Student: The target is a RelE/StbE addiction module toxin from Methanomicrobiales: MSKFTLLISKGAERDLAQLPKFARRSLEVAFAELELLENPREKLGPLKGRAKGLYSLRTGEYRAILEIFDNKLMLLVIEAGHRKTIYRKYQS

The starting binder is a nanobody: QLQLVESGGGLVQAGGSMRLSCAASRNIDNYIMGWHRQAPGKQRELVAKIFLDMTNYADSVKGRFTISRDNTKNTVYLQMNSLKVEDTAVYYCAAKLVLGARTYWGQGTQVTVSS

A model of the two together, with the target as the first chain:
Amino acid sequence: MSKFTLLISKGAERDLAQLPKFARRSLEVAFAELELLENPREKLGPLKGRAKGLYSLRTGEYRAILEIFDNKLMLLVIEAGHRKTIYRKYQS
Amino acid sequence: QLQLVESGGGLVQAGGSMRLSCAASRNIDNYIMGWHRQAPGKQRELVAKIFLDMTNYADSVKGRFTISRDNTKNTVYLQMNSLKVEDTAVYYCAAKLVLGARTYWGQGTQVTVSS
């Protein structure tokens, strides 16, 4: 049973609104699948370096960046976008 | 502004079956739908969740309960088989937009399992 609730920051809401409709839908489906998982980390890639502590969720060419709050059972989406834009910011 | 109405509850003998329905006031494609239950003196607990074809269940009901949906009728179902006295509770339908913070709740339907 999934214990986590997924929430989205104001910034990530704006990010999603600027994506093509198909990309936004793909991310929304991925978010819902993540919220149903018993262990959401199974579908998340941990980020490294100065982004350590953050996680990425992948669907096709698009990514979302999340924080995980285990004690609050919360997944917070903080950013979303095309993989090239996202990874330039977090892997440079 | 999303309204949820549960139906199908009642009295049933242990070992029996019952199907609950939850009618939504609008299309449910973008909602994570779920069933929760609350027994007297206990906290409300999650029973099952569904989004599109993806489902998940509490361990206590796996293999006995099935959640399903009919998006043409904006309705979610809970098929409850092999009912036990400990399944006695008020069952609530819940809905949350994938990107939303608010959970909408129905009024609940009583399920009573007698021995």
């Amino acid at each position: 049973m999934s214990k986590f609730t997924l929430l989205i920051s104001k910034g990530a809401e704006r990010d999603l609104a600027q994506l093509p409709k198909f990309a936004r839908r793909s991310l929304e489906v991925a978010f819902a699948e993540l919220e149903l998982l018993e262990n959401p980390r199974e579908k998340l890639g941990p980020l490294k370096g100065r982004a350590k502590g953050l996680y990425s969720l992948r669907t096709g060419e698009y990514r979302a960046i999340l924080e995980i709050f285990d004690n609050k059972l919360m997944l917070l989406v903080i950013e979303a976008g095309h993989r090239k834009t996202i990874y330039r910011k977090y892997q440079s | 502004q999303l309204q949820l109405v549960e139906s199908g509850g009642g009295l049933v003998q242990a070992g029996g079956s019952m199907r609950l329905s939850c009618a939504a006031s609008r299309n449910i494609d973008n909602y994570i739908m779920g069933w929760h239950r609350q027994a007297p003196g206990k906290q409300r607990e999650l029973v099952a969740k569904i989004f599109l074809d993806m489902t998940n269940y509490a361990d206590s009901v796996k293999g006995r309960f099935t959640i399903s949906r009919d998006n043409t009728k904006n309705t979610v179902y809970l098929q409850m088989n092999s009912l036990k006295v400990e399944d006695t509770a008020v069952y609530y339908c819940a809905a949350k937009l994938v990107l939303g913070a608010r959970t909408y709740w129905g009024q609940g339907t009583q399920v009573t399992v007698s021995s």

Where do they meet?

Tutor: Mainly along the target's helical stretch from R25 to L36 and its strand from T5 to I8. The binder's I32, F51, V98 and L99 lie against the helix, while its K96 reaches both helix and strand. Numbering is sequential, with no antibody scheme. All structures and outcomes here are computed, not measured.

Student: Is the N56H candidate worse at binding than the starting design?

Tutor: No, they're predicted to be comparable. In CDR2, histidine keeps asparagine's hydrogen bond to the target's L36 backbone. Its added packing against L36 and E38 brings no clear benefit, so the starting design remains the current lead.

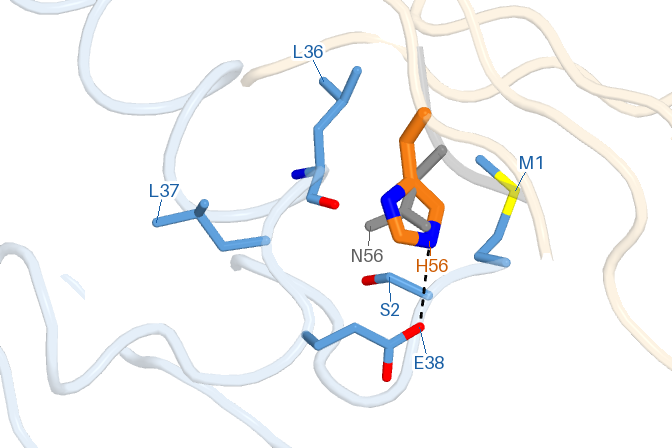
N56H near target M1, S2, L36, L37 and E38, with the old side chain gray, the new one orange and target residues blue. Only one of the repeated predictions is pictured each time, with dashes for its possible hydrogen bonds; a bond that most other predictions lack is treated as absent in the text.

Student: Does K49V raise, lower or preserve binding?

Tutor: It lowers predicted binding. This CDR2 lysine only grazes target S2, F4, E35 and L36, yet valine leaves no reliable pose. Lysine's reach or charge may matter near the acidic E35.

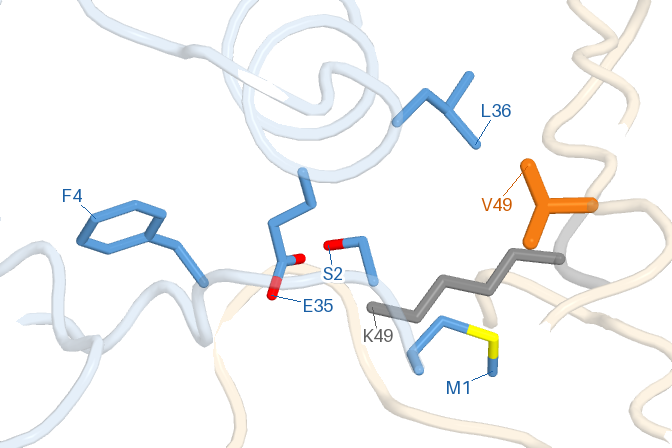
K49V near target M1, S2, F4, E35 and L36.

Student: Say we put I32M into the binder. Gain, loss or no real change?

Tutor: A predicted gain, making this the current lead. In CDR1, methionine keeps isoleucine's contacts with target A32 and E35 and adds L36, plausibly because it is longer and more flexible. Elsewhere, binder K62 gains a salt bridge to target E38, while binder K96 loses one to E35.

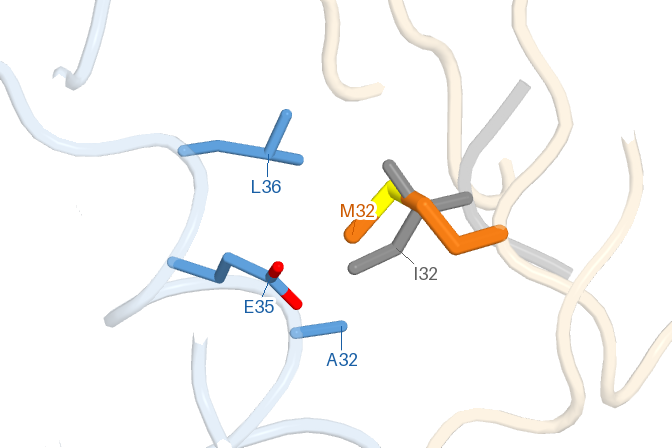
I32M beside target A32, E35 and L36.

Student: Were the binder to carry V98G and L99D, how would it fare?

Tutor: Likely far worse than the current lead, with no dependable pose. These CDR3 residues together cover target R24, E28, F31 and A32. Glycine removes a nonpolar side chain and aspartate brings negative charge toward E28, so either swap could be responsible.

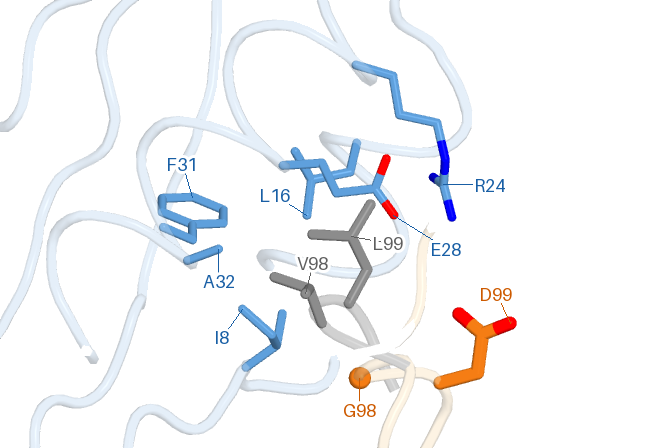
V98G and L99D laid onto the earlier pose, near target R24, E28, F31 and A32.

Student: Could N30R with L99M weaken the interaction?

Tutor: Unlikely; the pair is predicted to strengthen it, and both swaps join the current lead. In CDR1, arginine trades asparagine's hydrogen bond to target R25 for a salt bridge with E28. Methionine keeps target E28 and F31 but exchanges R24 for the nonpolar L16 and L27. This candidate can't separate their contributions.

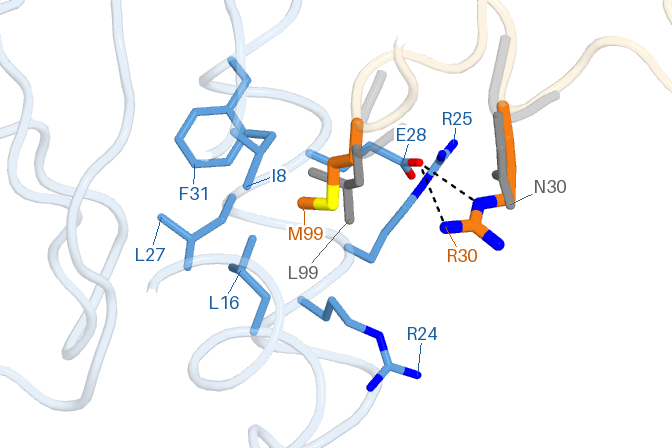
N30R and L99M near target L16, R24, R25, L27, E28 and F31.

Student: I need a binder at least as good as the current lead. Does A58L clear that bar?

Tutor: Yes, it's predicted to match it, though it isn't carried forward. This CDR2 alanine has no stable target contact, and leucine only brushes target M1, probably burying little surface.

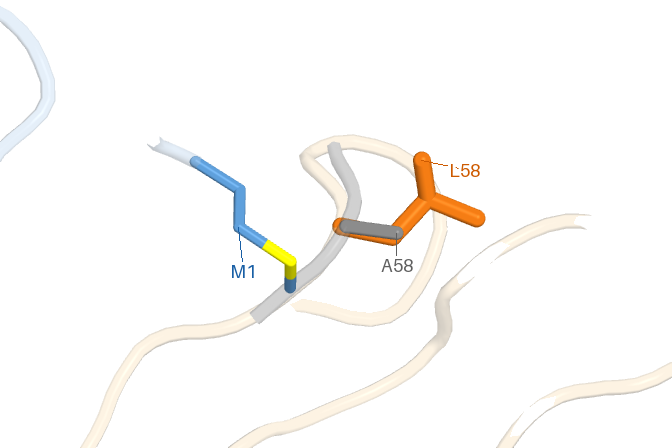
A58L beside target M1.

Student: Is the F51E candidate worse at binding than the current lead?

Tutor: Yes, far worse in the predictions. The CDR2 phenylalanine rests on target V29 and A32, whereas glutamate gives no trustworthy pose. A charge probably suits that nonpolar patch poorly, especially with the target's acidic E28 and E33 nearby.

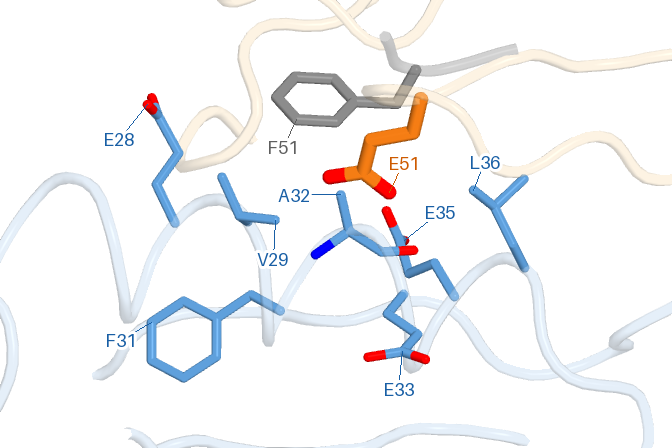
F51E laid onto the earlier pose, near target E28, V29, A32 and E33.

Student: Does T55L raise, lower or preserve binding?

Tutor: It's expected to preserve it. Both side chains at this CDR2 position merely skim target L36, so extra hydrophobicity seems to have little to work with. The current lead keeps threonine.

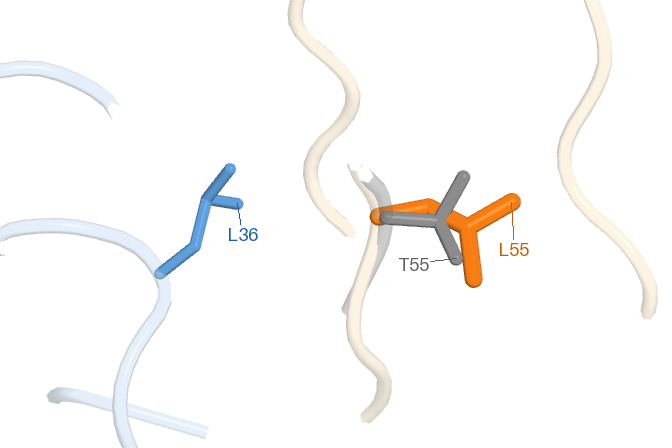
T55L beside target L36.

Student: Say we combine M32I and M99L. Gain, loss or no real change?

Tutor: No real change is predicted, and the methionines stay. Isoleucine now reaches the same target residues as methionine, including L36, while leucine trades target L16 and L27 for R24. This candidate differs from the start only by N30R, suggesting that with arginine present the methionines matter little.

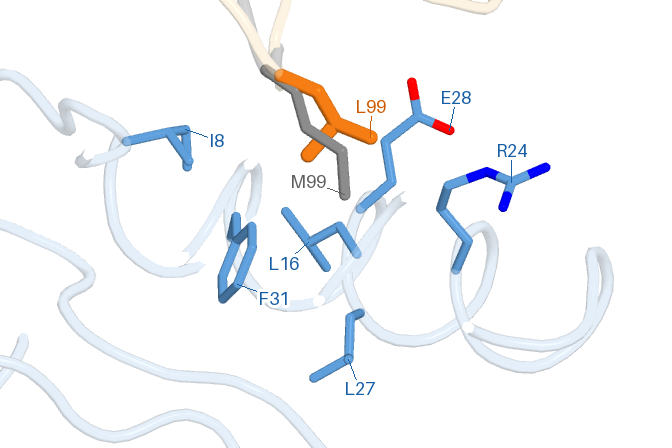
M99L near target L16, R24, L27, E28 and F31.

Student: How would a binder carrying R30E and F51P fare?

Tutor: Likely far worse than the current lead, and no convincing pose emerges. Glutamate would face target E28 with a like charge where arginine makes a salt bridge. Proline removes the ring covering target V29 and A32 and may distort CDR2. Either could hurt.

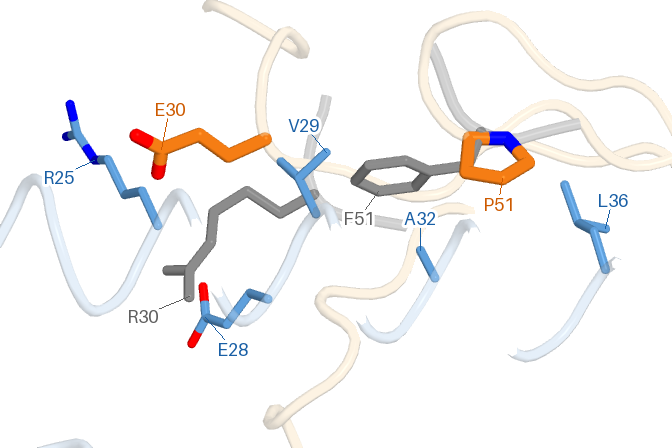
R30E and F51P near target R25, E28, V29, A32 and L36.

Student: Could K96W weaken the interaction?

Tutor: Yes, it's predicted to weaken it greatly. In the current lead, this CDR3 lysine forms a salt bridge with target E35, which tryptophan hardly contacts. Packing by binder V98 and M99 also shifts, so both lost charge and added bulk may contribute.

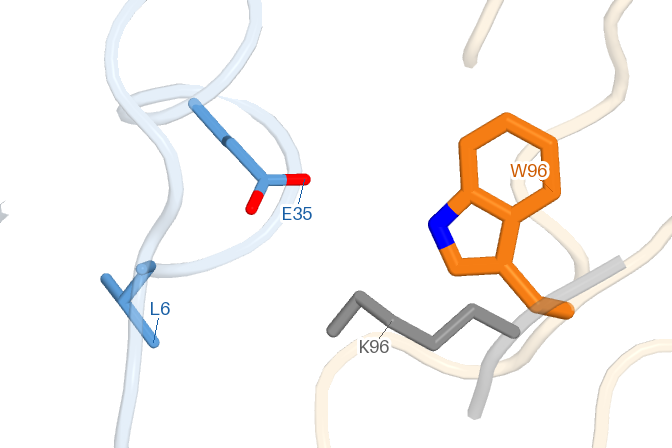
K96W beside target L6 and E35.

Student: Does A101N at least match the current lead?

Tutor: Yes, and it's predicted to surpass it, becoming the current lead. Alanine at this CDR3 position makes no lasting contact. Asparagine lies against target L7 and I8 and hydrogen-bonds to the I8 backbone, while binder K96 regains target T5 and the L6 backbone. The amide plausibly helps fasten the loop along the strand.

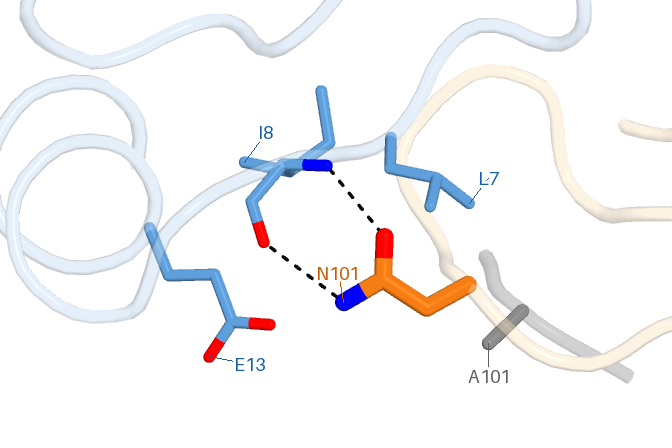
A101N near target L7, I8 and E13.

Student: Is the N101G candidate worse at binding than the current lead?

Tutor: Yes, it's predicted to be worse. Glycine loses the packing on target L7 and I8 and the backbone hydrogen bond, supporting the idea that asparagine anchors CDR3 there.

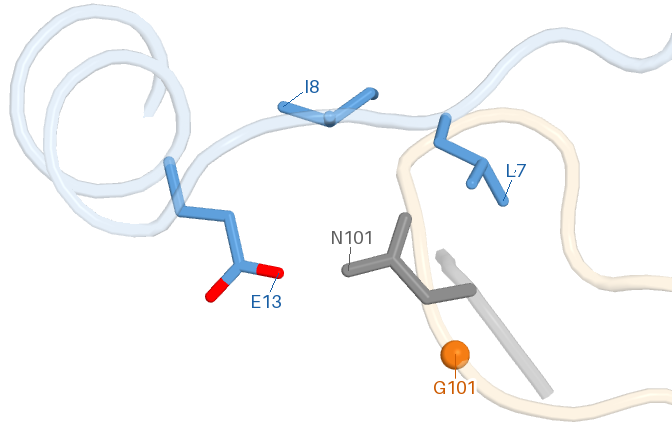
N101G near target L7, I8 and E13.

Student: Does K49W with A58F raise, lower or preserve binding?

Tutor: It sharply lowers predicted binding, and the binder docks differently. Lysine contacts target L36 and hydrogen-bonds to the E35 backbone; tryptophan instead meets target V29 and E33, hydrogen-bonding to the latter. Phenylalanine loses alanine's faint touch on target M1. The added bulk may not fit the earlier arrangement, though neither swap can be singled out.

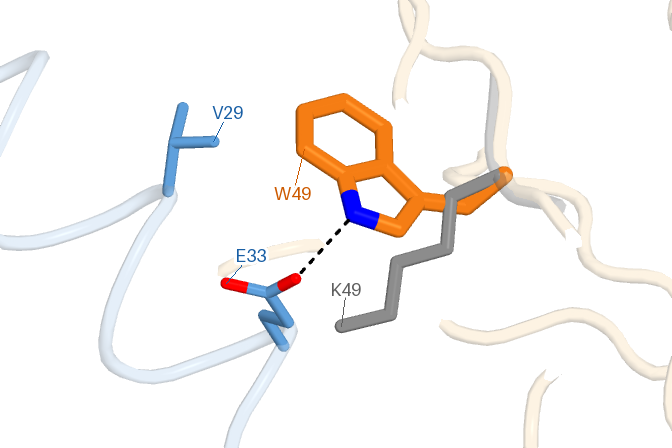
K49W near target V29 and E33, with the old binder laid onto the new pose.

Student: Say we introduce D29S and R30Q. Gain, loss or no real change?

Tutor: A predicted loss. Neither new CDR1 residue holds a steady contact. Aspartate only grazes target R25, whereas arginine pairs with target E28, so the missing salt bridge is a plausible cause, although the swaps come together.

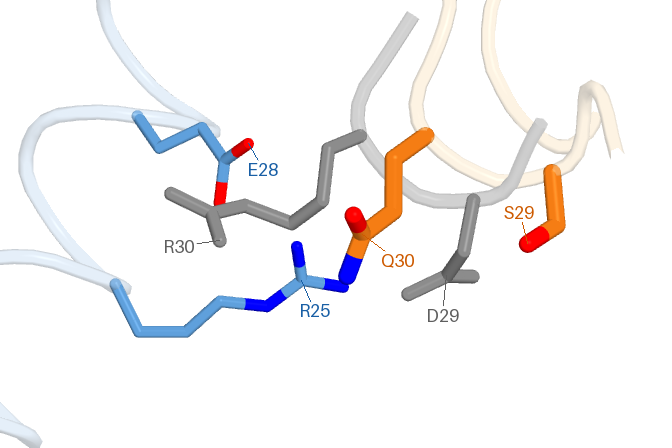
D29S and R30Q near target R25 and E28.

Student: Were the binder to carry M99L alone, how would it fare?

Tutor: Likely on par with the current lead, which keeps methionine. Both side chains sit against target E28 and F31, with leucine touching R24 in place of L16. Either medium-sized nonpolar residue seems adequate.

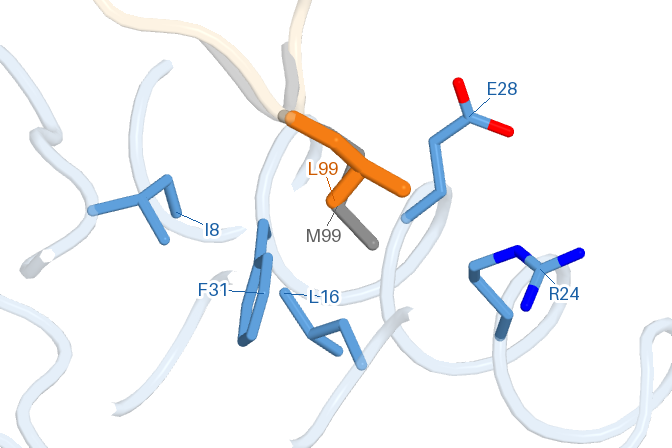
M99L near target I8, L16, R24, E28 and F31.

Student: Could M99Y with N101W weaken the interaction?

Tutor: Yes, a large weakening is predicted. Tyrosine keeps methionine's partners and adds target I8. Tryptophan retains target L7 and the I8 backbone bond but loses the packing on I8. Such modest contact changes don't explain the size of the drop; two large rings may crowd CDR3.

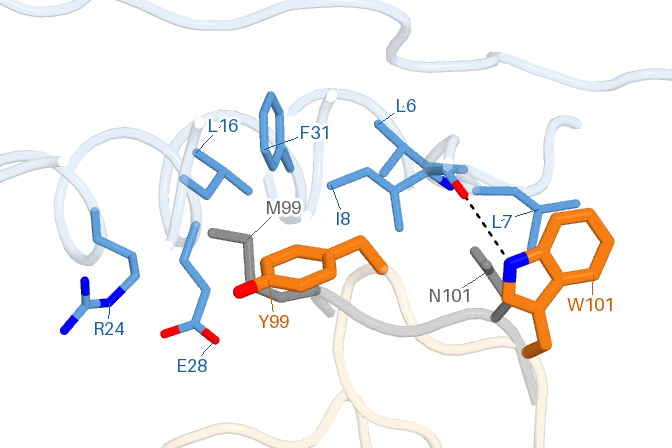
M99Y and N101W near target L7, I8, L16, E28 and F31.

Student: I still need to match the current lead. Does V98L with N101V clear that bar?

Tutor: No, it's predicted to fall far short. Leucine at 98 keeps target E28 and A32 but loses F31, perhaps fitting less snugly. Valine at 101 gives up the strand contacts, including the hydrogen bond, and just brushes target E13. Both losses may count.

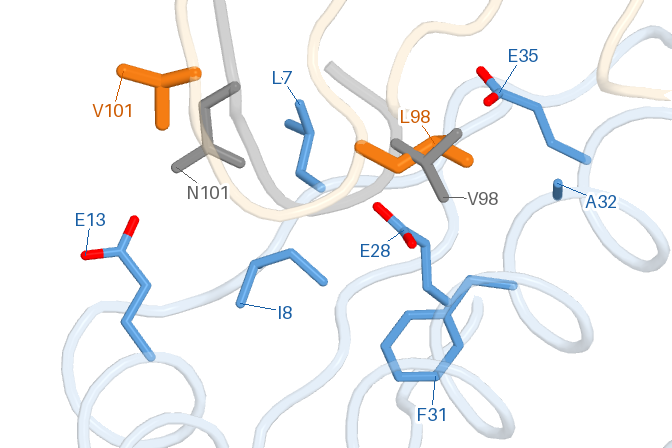
V98L and N101V near target L7, I8, E13, E28, F31 and A32.

Student: Which design is best overall?

Tutor: The one carrying N30R, I32M, L99M and A101N. It is predicted to bind far better than the start, with a confidently modelled interface.

Its sequence is: QLQLVESGGGLVQAGGSMRLSCAASRNIDRYMMGWHRQAPGKQRELVAKIFLDMTNYADSVKGRFTISRDNTKNTVYLQMNSLKVEDTAVYYCAAKLVMGNRTYWGQGTQVTVSS

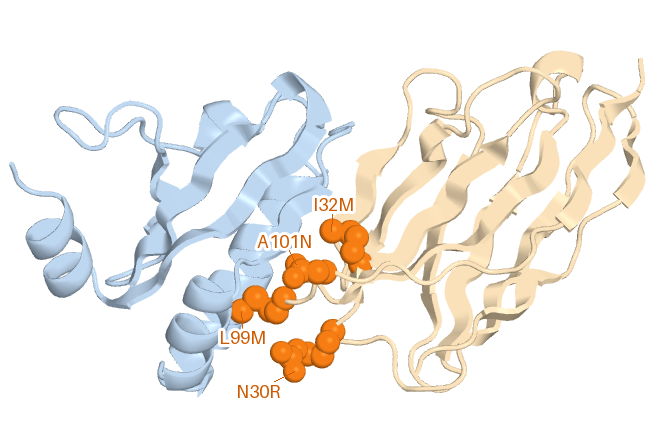
The final complex, with the target pale blue, the binder pale orange and side chains that differ from the start as orange spheres.

Student: What does this target want from a binder?

Tutor: The predictions favor nonpolar cover over the target's V29, F31, A32 and L36. The binder supplies it with an aromatic F51, a compact V98, methionine or leucine at 99, and methionine at 32, where isoleucine also appears adequate once R30 is present.

Around that patch, they favor long, positive binder side chains: R30 facing target E28, and K49 and K96 near target E35. Along the strand, they favor backbone hydrogen bonds, from binder K96 to target L6 and from the small amide of binder N101 to target I8.

The single swaps at binder positions 55, 56 and 58 make little difference. The predictions argue against glutamate at 51, valine at 49, tryptophan at 96 and glycine at 101. Less certainly, since the evidence comes from paired swaps, they also disfavor acidic residues at 30 or 99 and extra bulk at 49, 98, 99 or 101.